Scientist: The target is riboflavin synthase, and the binder is a 67-residue minibinder.
Target sequence: MFTGIIEELGEVKSILPRSFATLIKIKTKKVQEDIKTGDSLSVNGVCLTLIKKESDALTFEVIPETLKVTNLKVLKVSDKVNLERSLKLGDRLSGHFVTGHVDCLGTIRRKNYVNNNLKYEIAVPPEFMNYILPKGSVAVDGISLTIANIKANTFDVFVIPHTLENTTLRFKDPSDKVNIEFDILAKKV
Starting binder: NPEVERDTKFLFKFLDIVEKRALKKGRSKKKVKSFKRKSERKIKKYLEKEEVNAAFQVVIIFIEKFL

The two are predicted to dock like this:
């Protein structure tokens, strides 16, 4: 379980395809604390199991189904990724319930400033629009954001400067793919 | 333990939300309240063992059963 409050930007060091999975090694610092092999981490909002811990890097095994439905399939060496550790006792609980199970890919259609806040218009497959509630929550590349305007197959999110500076969203432009997880309470409306 | 108490109260607020919505949908008041009490006991037990993710899953199970 996660909250969608990103703790660190990791950097992809290697991507090694294998028969049953792809090994992704990510350079890390802060999230190295308090984790061990077998723990779960969110990588761009994807719940992955840590299989190897090194002094400055974490290695994850990613199955083909996860690659198929997420933007992890287009990661390259040197790309930045959003990292969040699984919840622990005493963690500050903010954001919303984020499982790390991505529902679909979204496409950024537009990015523009409104009063020092970046607005992202994100398109999703039409069958997922039923899970979008005004003023509800959504995870975008694992980032907990509040839904603003809703159109036929798009929704807007506003990103404050702190979130922009501390997440991969500062590197995202129109046509880029983002992992989308809808709020579990929105799925039960 | 102050941290256990804080996280327990946080998760119990979500159980209250689920209960309210389940009753509004016409679910059995007896069944919802019984399951909520069982969920509260499980959450306390998991948090005392520092199994935070398991405690969160109890809320998800309640959602899936009644919503």
Every structure and every binding outcome discussed here is computed by a model, not measured in an experiment.

Scientist: The first step makes three changes to the starting binder: Lys25 to Tyr in helix 1, Phe56 to Trp in helix 3, and Leu67 to Lys in the C-terminal loop. What's the binding verdict?

Colleague: Unfavorable: weaker predicted binding, so the starting design stays the baseline. The changes swap a charge for a ring, enlarge an aromatic side chain, and put a charge where a greasy residue was. The model doesn't settle on a reliable placement for either version, so no contacts explain the result, and the three changes can't be separated.

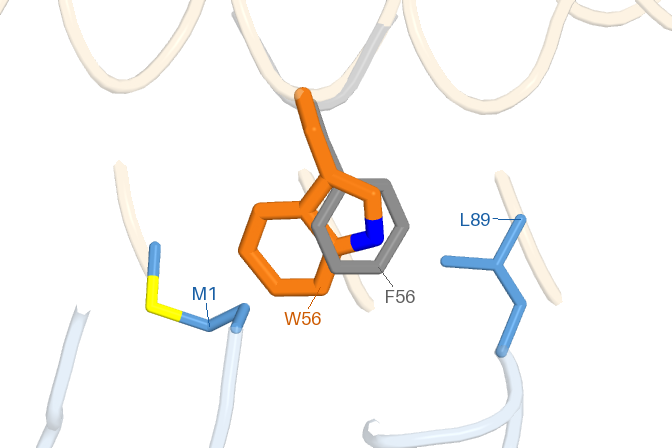
Close-up of the binder's Phe56 to Trp change, with the old binder laid onto the new pose: old side chain gray, new one orange, and target residues Met1 and Leu89 blue. These views use one predicted model apiece and draw its polar contacts as dashes; some don't hold up in repeat predictions, and the text doesn't count them.

Scientist: Next, on the same baseline, comes a single change in helix 1, Arg6 to Asn. What happens to binding?

Colleague: Binding stays put, by prediction, and the baseline is unchanged. The binder loses a long, positively charged side chain and gains a short, neutral, polar one. Neither version is placed with confidence, so it's unclear what either residue does against the target.

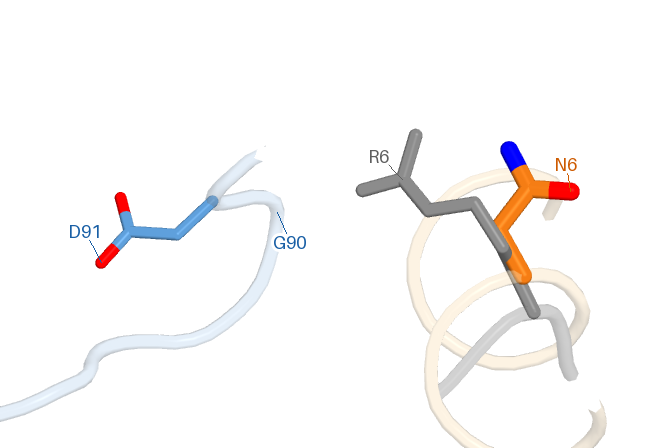
Close-up of the binder's Arg6 to Asn change near target residues Gly90 and Asp91.

Scientist: Now three changes together: Arg6 to Lys and Arg21 to Lys, both in helix 1, and Gln57 to Glu in helix 3. Gain, loss, or neutral?

Colleague: Neutral, as predicted, so the baseline holds. The two lysines keep the positive charge of the arginines, which may be why little shifts, while Glu57 adds a negative charge. Again there is no dependable pose before or after, so the contacts can't confirm that.

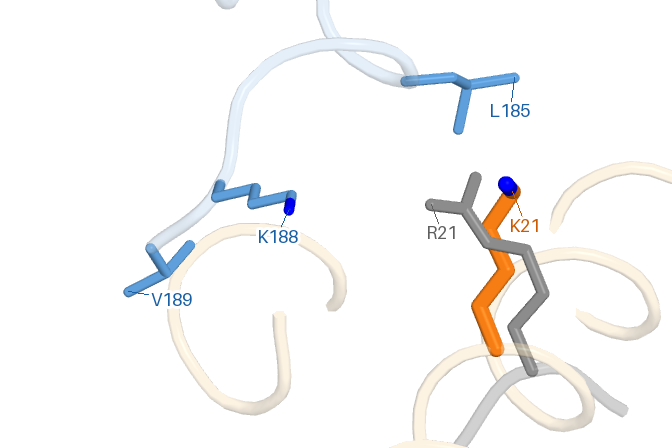
Close-up of the binder's Arg21 to Lys change near target residues Leu185, Lys188 and Val189.

Scientist: The next step stays in helix 3: Phe56 to Leu, Val59 to Pro and Ile60 to Tyr. What's the verdict?

Colleague: Unfavorable: binding is predicted to be weaker, and the baseline stays. Proline fits poorly inside a helix, so Pro59 could plausibly disturb the whole segment. That is only an inference, because both versions lack a trustworthy placement and the three changes arrive together.

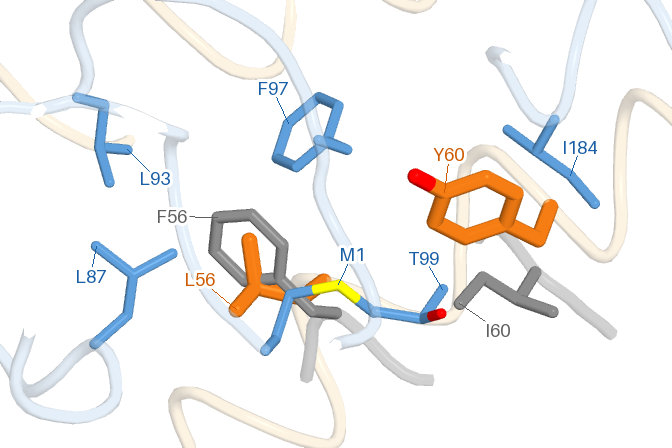
Close-up of the binder's Phe56 to Leu and Ile60 to Tyr changes near target residues Met1, Leu87, Leu93, Phe97, Thr99 and Ile184.

Scientist: Then Glu3 to Arg and Arg21 to Tyr in helix 1, with Glu50 to Gln in the loop before helix 3. What happens to binding?

Colleague: Binding decreases, according to the model, so the baseline is still the starting design. Two of these changes reverse or remove a charge at the ends of helix 1, and the third neutralizes one in the loop. With no settled pose on either side, the contacts don't say which one matters.

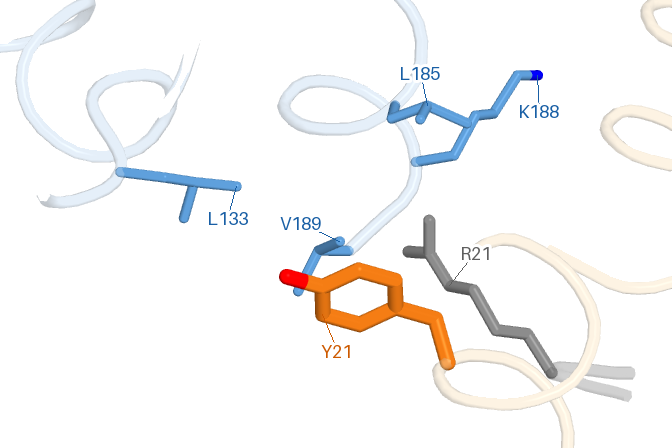
Close-up of the binder's Arg21 to Tyr change near target residues Leu133, Leu185, Lys188 and Val189.

Scientist: Phe56 to Leu appeared two steps ago in a group. Label it on its own.

Colleague: Loss, in the prediction, and the baseline doesn't move. This isolates the position: replacing Phe56 with leucine is enough to hurt, whatever the other two changes did earlier. Leucine is still greasy but has no aromatic ring, which may be what's missed. The poses remain too uncertain to show a contact.

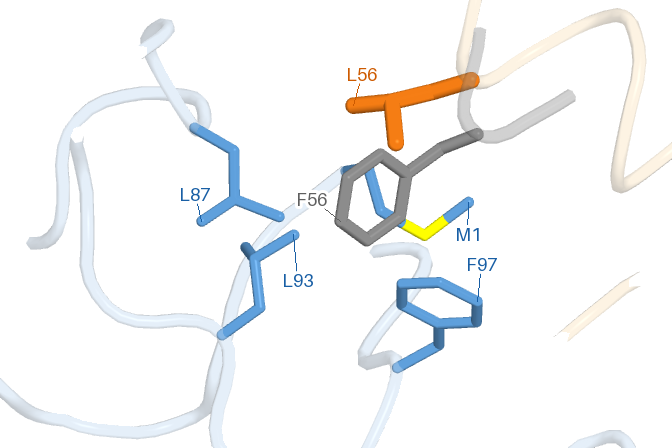
Close-up of the binder's Phe56 to Leu change near target residues Met1, Leu87, Leu93 and Phe97.

Scientist: Back to helix 1 for another single change, Asp7 to Tyr. What's the verdict?

Colleague: Favorable: much stronger predicted binding, and this becomes the new baseline. Asp7 had no reliable placement. Tyr7 does: its side chain hydrogen-bonds to the backbone of the target's Lys88 and Asp91 and rests against Leu89 and Leu93. Tyrosine probably suits this spot because it offers a greasy ring and a polar hydroxyl at once, while aspartate is small and charged.

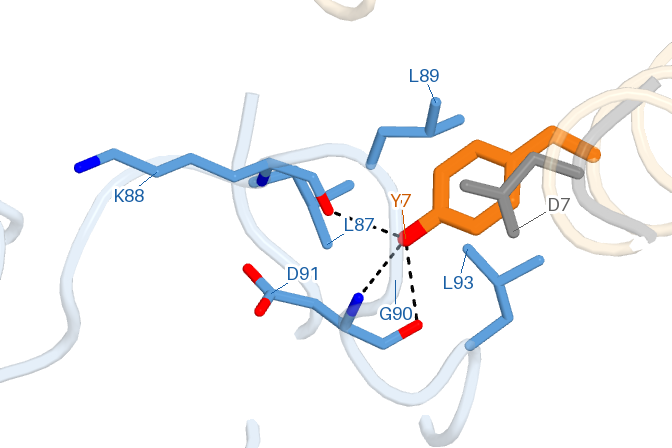
Close-up of the binder's Asp7 to Tyr change near target residues Leu87, Lys88, Leu89, Gly90, Asp91 and Leu93.

Scientist: On the Tyr7 baseline, I'm planning Phe10 to Tyr and Val18 to Leu in helix 1, plus Gln57 to Arg in helix 3. What happens to binding?

Colleague: Binding increases, the model predicts, and all three changes are carried forward. Phe10 lay against the target's Leu93 and Phe97; Tyr10 keeps only Leu93. Position 18 grazes Leu185 either way, and Arg57 just reaches Met1, where Gln57 touched nothing steadily. Nearby, Phe14 picks up Ile184, Ile17 picks up Leu185, and Ile60 trades Met1 for Phe97, while Ile63 loses Leu185. The gain may come from this resettling of greasy contacts, but no single change can claim it.

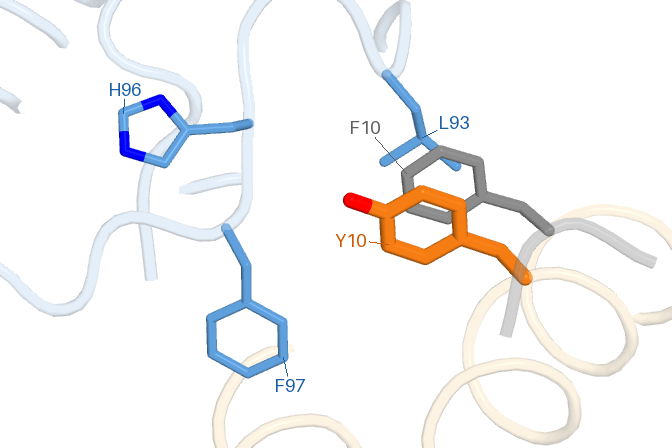
Close-up of the binder's Phe10 to Tyr change near target residues Leu93, His96 and Phe97.

Scientist: From that baseline, Asn1 to Asp at the N-terminus, Phe14 to His in helix 1, and Leu67 to Met at the C-terminus. Gain, loss, or neutral?

Colleague: Gain, as predicted, and these three join the baseline. Oddly, the changed positions touch the target less. Asp1 loses a glancing contact with Leu89, His14 keeps Phe97 and Leu185 but drops Ile184, and Met67 only brushes Lys188, which Leu67 had covered. Elsewhere, Tyr10 now hydrogen-bonds to the backbone of Phe97 and Leu18 sits firmly on Leu185, while Val4 gives up its packing on Leu89. Those two new contacts may help, but the credit can't be divided.

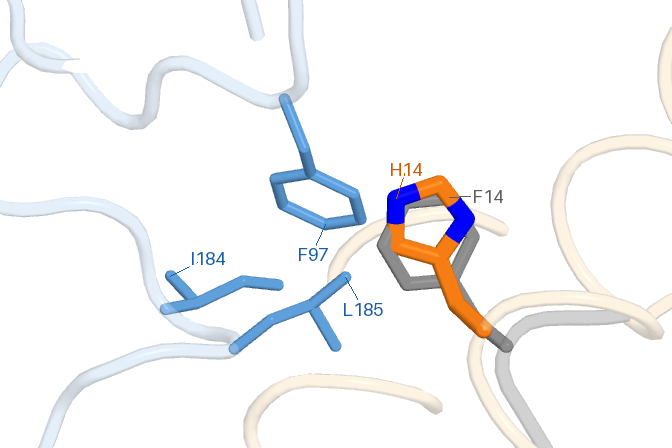
Close-up of the binder's Phe14 to His change near target residues Phe97, Ile184 and Leu185.

Scientist: Three more in helix 1: Leu11 to Gln, Ile17 to Thr and Arg21 to Glu. What's the verdict?

Colleague: Unfavorable: far weaker predicted binding, so the baseline stays as it was. There, Leu11 covers the target's Phe97, Ile17 covers Leu185, and Arg21 both packs on Leu185 and hydrogen-bonds to its backbone. With the changes, the confident placement disappears. Polar side chains at 11 and 17 are likely poor partners for such greasy target residues, though the reversed charge at 21 could also be to blame.

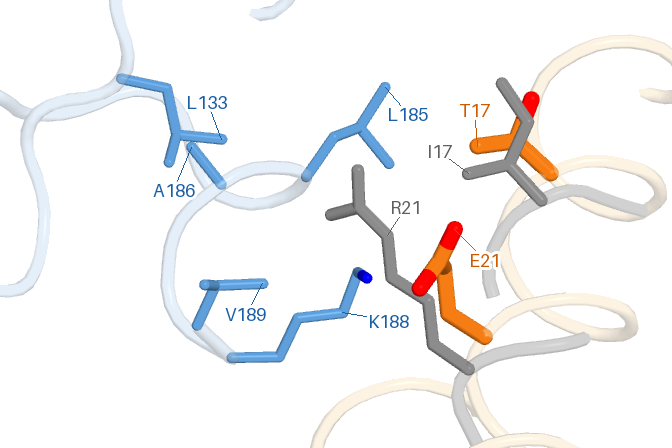
Close-up of the binder's Ile17 to Thr and Arg21 to Glu changes near target residues Leu133, Leu185, Ala186, Lys188 and Val189.

Scientist: Now one change in each helix: Glu3 to Ala, Phe35 to Glu and Glu64 to His. What happens to binding?

Colleague: Binding stays put, in the model's estimate, and the baseline is kept. Glu3 lies on the target's Leu89 and Gly90; the smaller Ala3 holds only Leu89. Positions 35 and 64 have no steady target contact before or after. Val4 gains packing on Leu89, and Arg6 hydrogen-bonds to the backbone of Gly90, which may offset what Glu3 gives up.

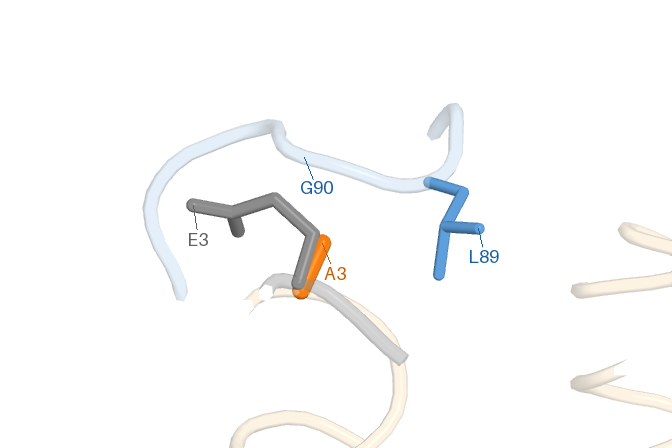
Close-up of the binder's Glu3 to Ala change near target residues Leu89 and Gly90.

Scientist: Next, Val4 to Met and Tyr7 to Trp in helix 1, with Val59 to Trp in helix 3. Gain, loss, or neutral?

Colleague: Loss, and a large one by prediction, so the baseline stands. In it, Val4 grazes the target's Leu89, Tyr7 bonds to the backbone of Lys88 and Asp91 and packs on Leu89 and Leu93, and Val59 packs on Phe97. None of this survives in a confident pose. All three replacements are bulkier, so crowding is a plausible cause, but the step doesn't show which one does the damage.

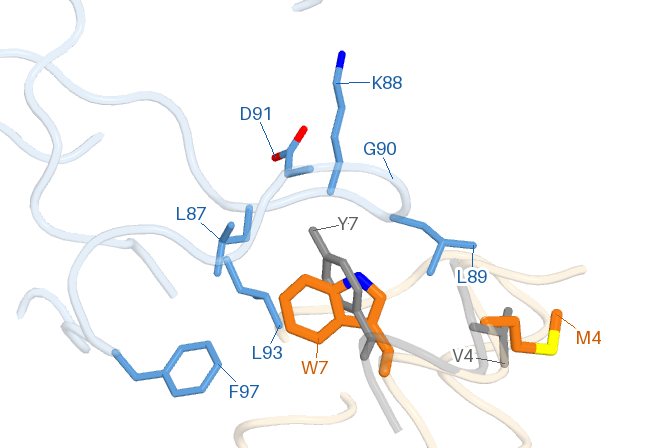
Close-up of the binder's Val4 to Met and Tyr7 to Trp changes near target residues Leu87, Lys88, Leu89, Gly90, Asp91, Leu93 and Phe97.

Scientist: Then Val4 to Thr and Arg6 to His in helix 1, and Asn53 to Thr in helix 3. What's the verdict?

Colleague: Unfavorable: weaker predicted binding, and no change of baseline. Position 4 skims Leu89 either way. Arg6 hydrogen-bonds to the backbone of the target's Asp91, whereas His6 packs on Leu93 instead. Asn53 hydrogen-bonds to the backbone of Met1, and Thr53 merely grazes it. Losing two hydrogen bonds is a plausible cost, though other replacements of Arg6 looked neutral on the starting design.

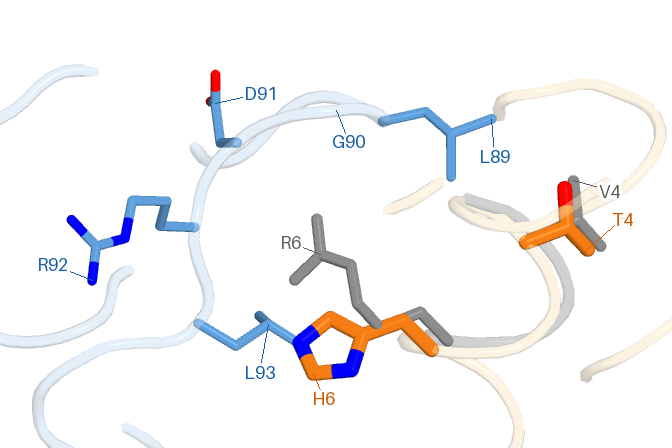
Close-up of the binder's Val4 to Thr and Arg6 to His changes near target residues Leu89, Gly90, Asp91, Arg92 and Leu93.

Scientist: A single change in helix 3: Phe56 to Asn. What happens to binding?

Colleague: Binding decreases sharply, the model predicts, and the baseline remains. Phe56 packs on the target's Met1, Leu87 and Phe97; with Asn56 the confident pose is gone. A small polar side chain probably can't replace a greasy ring among those neighbors. Since nothing else changes, the loss belongs to this position.

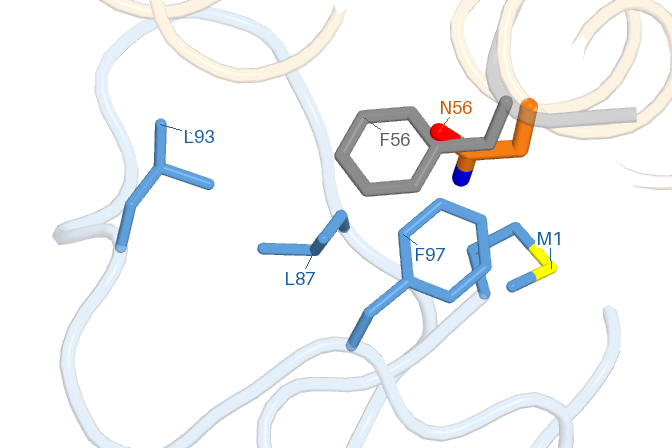
Close-up of the binder's Phe56 to Asn change, with the variant laid onto the earlier design's pose, near target residues Met1, Leu87, Leu93 and Phe97.

Scientist: And Lys65 to Leu, near the end of helix 3, alone. Gain, loss, or neutral?

Colleague: Loss, again a large one in the prediction, so the baseline is kept. Neither Lys65 nor Leu65 steadily touches the target. Val4 gains packing on Leu89, and Tyr10 loses its hydrogen bond to the backbone of Phe97. Those shifts seem too small to account for the drop, so the contacts leave it unexplained.

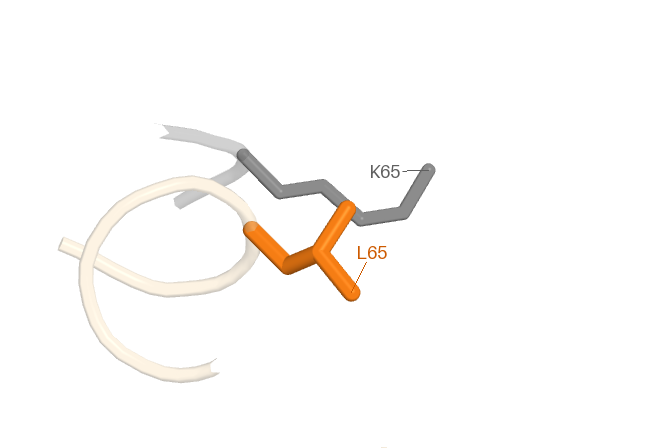
Close-up of the binder's Lys65 to Leu change, with no target residue close enough to be drawn.

Scientist: So which design ends up on top?

Colleague: The one carrying Asp7 to Tyr, then the Tyr10, Leu18 and Arg57 changes, then Asp1, His14 and Met67. It is predicted to bind far better than the start, with a confidently modelled interface.
Best design: DPEVERYTKYLFKHLDILEKRALKKGRSKKKVKSFKRKSERKIKKYLEKEEVNAAFRVVIIFIEKFM

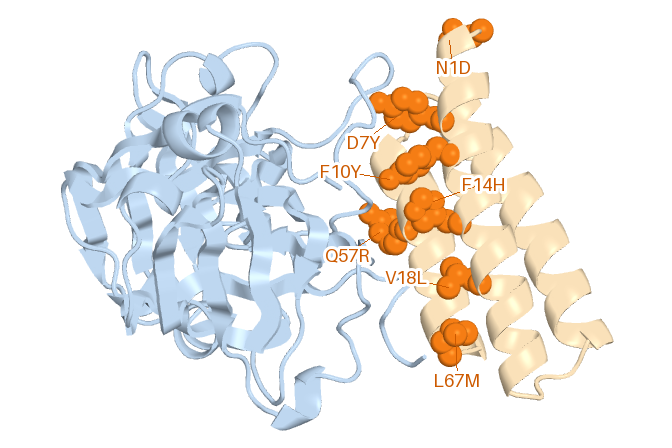
The whole final complex, with the target pale blue, the binder pale orange, and the side chains that differ from the start shown as orange spheres.

Scientist: What does this target want from a binder?

Colleague: The predictions favor two helices, 1 and 3, laid over greasy loop residues whose backbone is also open to hydrogen bonds. Position 7 has the clearest gain: tyrosine, which packs and hydrogen-bonds near the target's Leu89 and Leu93. Position 56 wants phenylalanine; leucine and asparagine each hurt alone, and tryptophan sat in a losing group.

Along helix 1, greasy side chains at 11, 17 and 18 suit Phe97 and Leu185, while Tyr10 and His14 arrived in winning groups, so their own worth is unproven. At 21, arginine looks best kept: lysine was neutral in a group, while tyrosine and glutamate fell in losing ones. In helix 3, Val52, Val59 and Ile60 add greasy contacts, and Asn53 reaches the backbone of Met1.

What to avoid is polar residues in the greasy row, proline or tryptophan at 59 (with some doubt, as both came in groups), and leucine at 65, even though that position touches nothing. Positions 3, 35 and 64 look more forgiving, at least when changed together.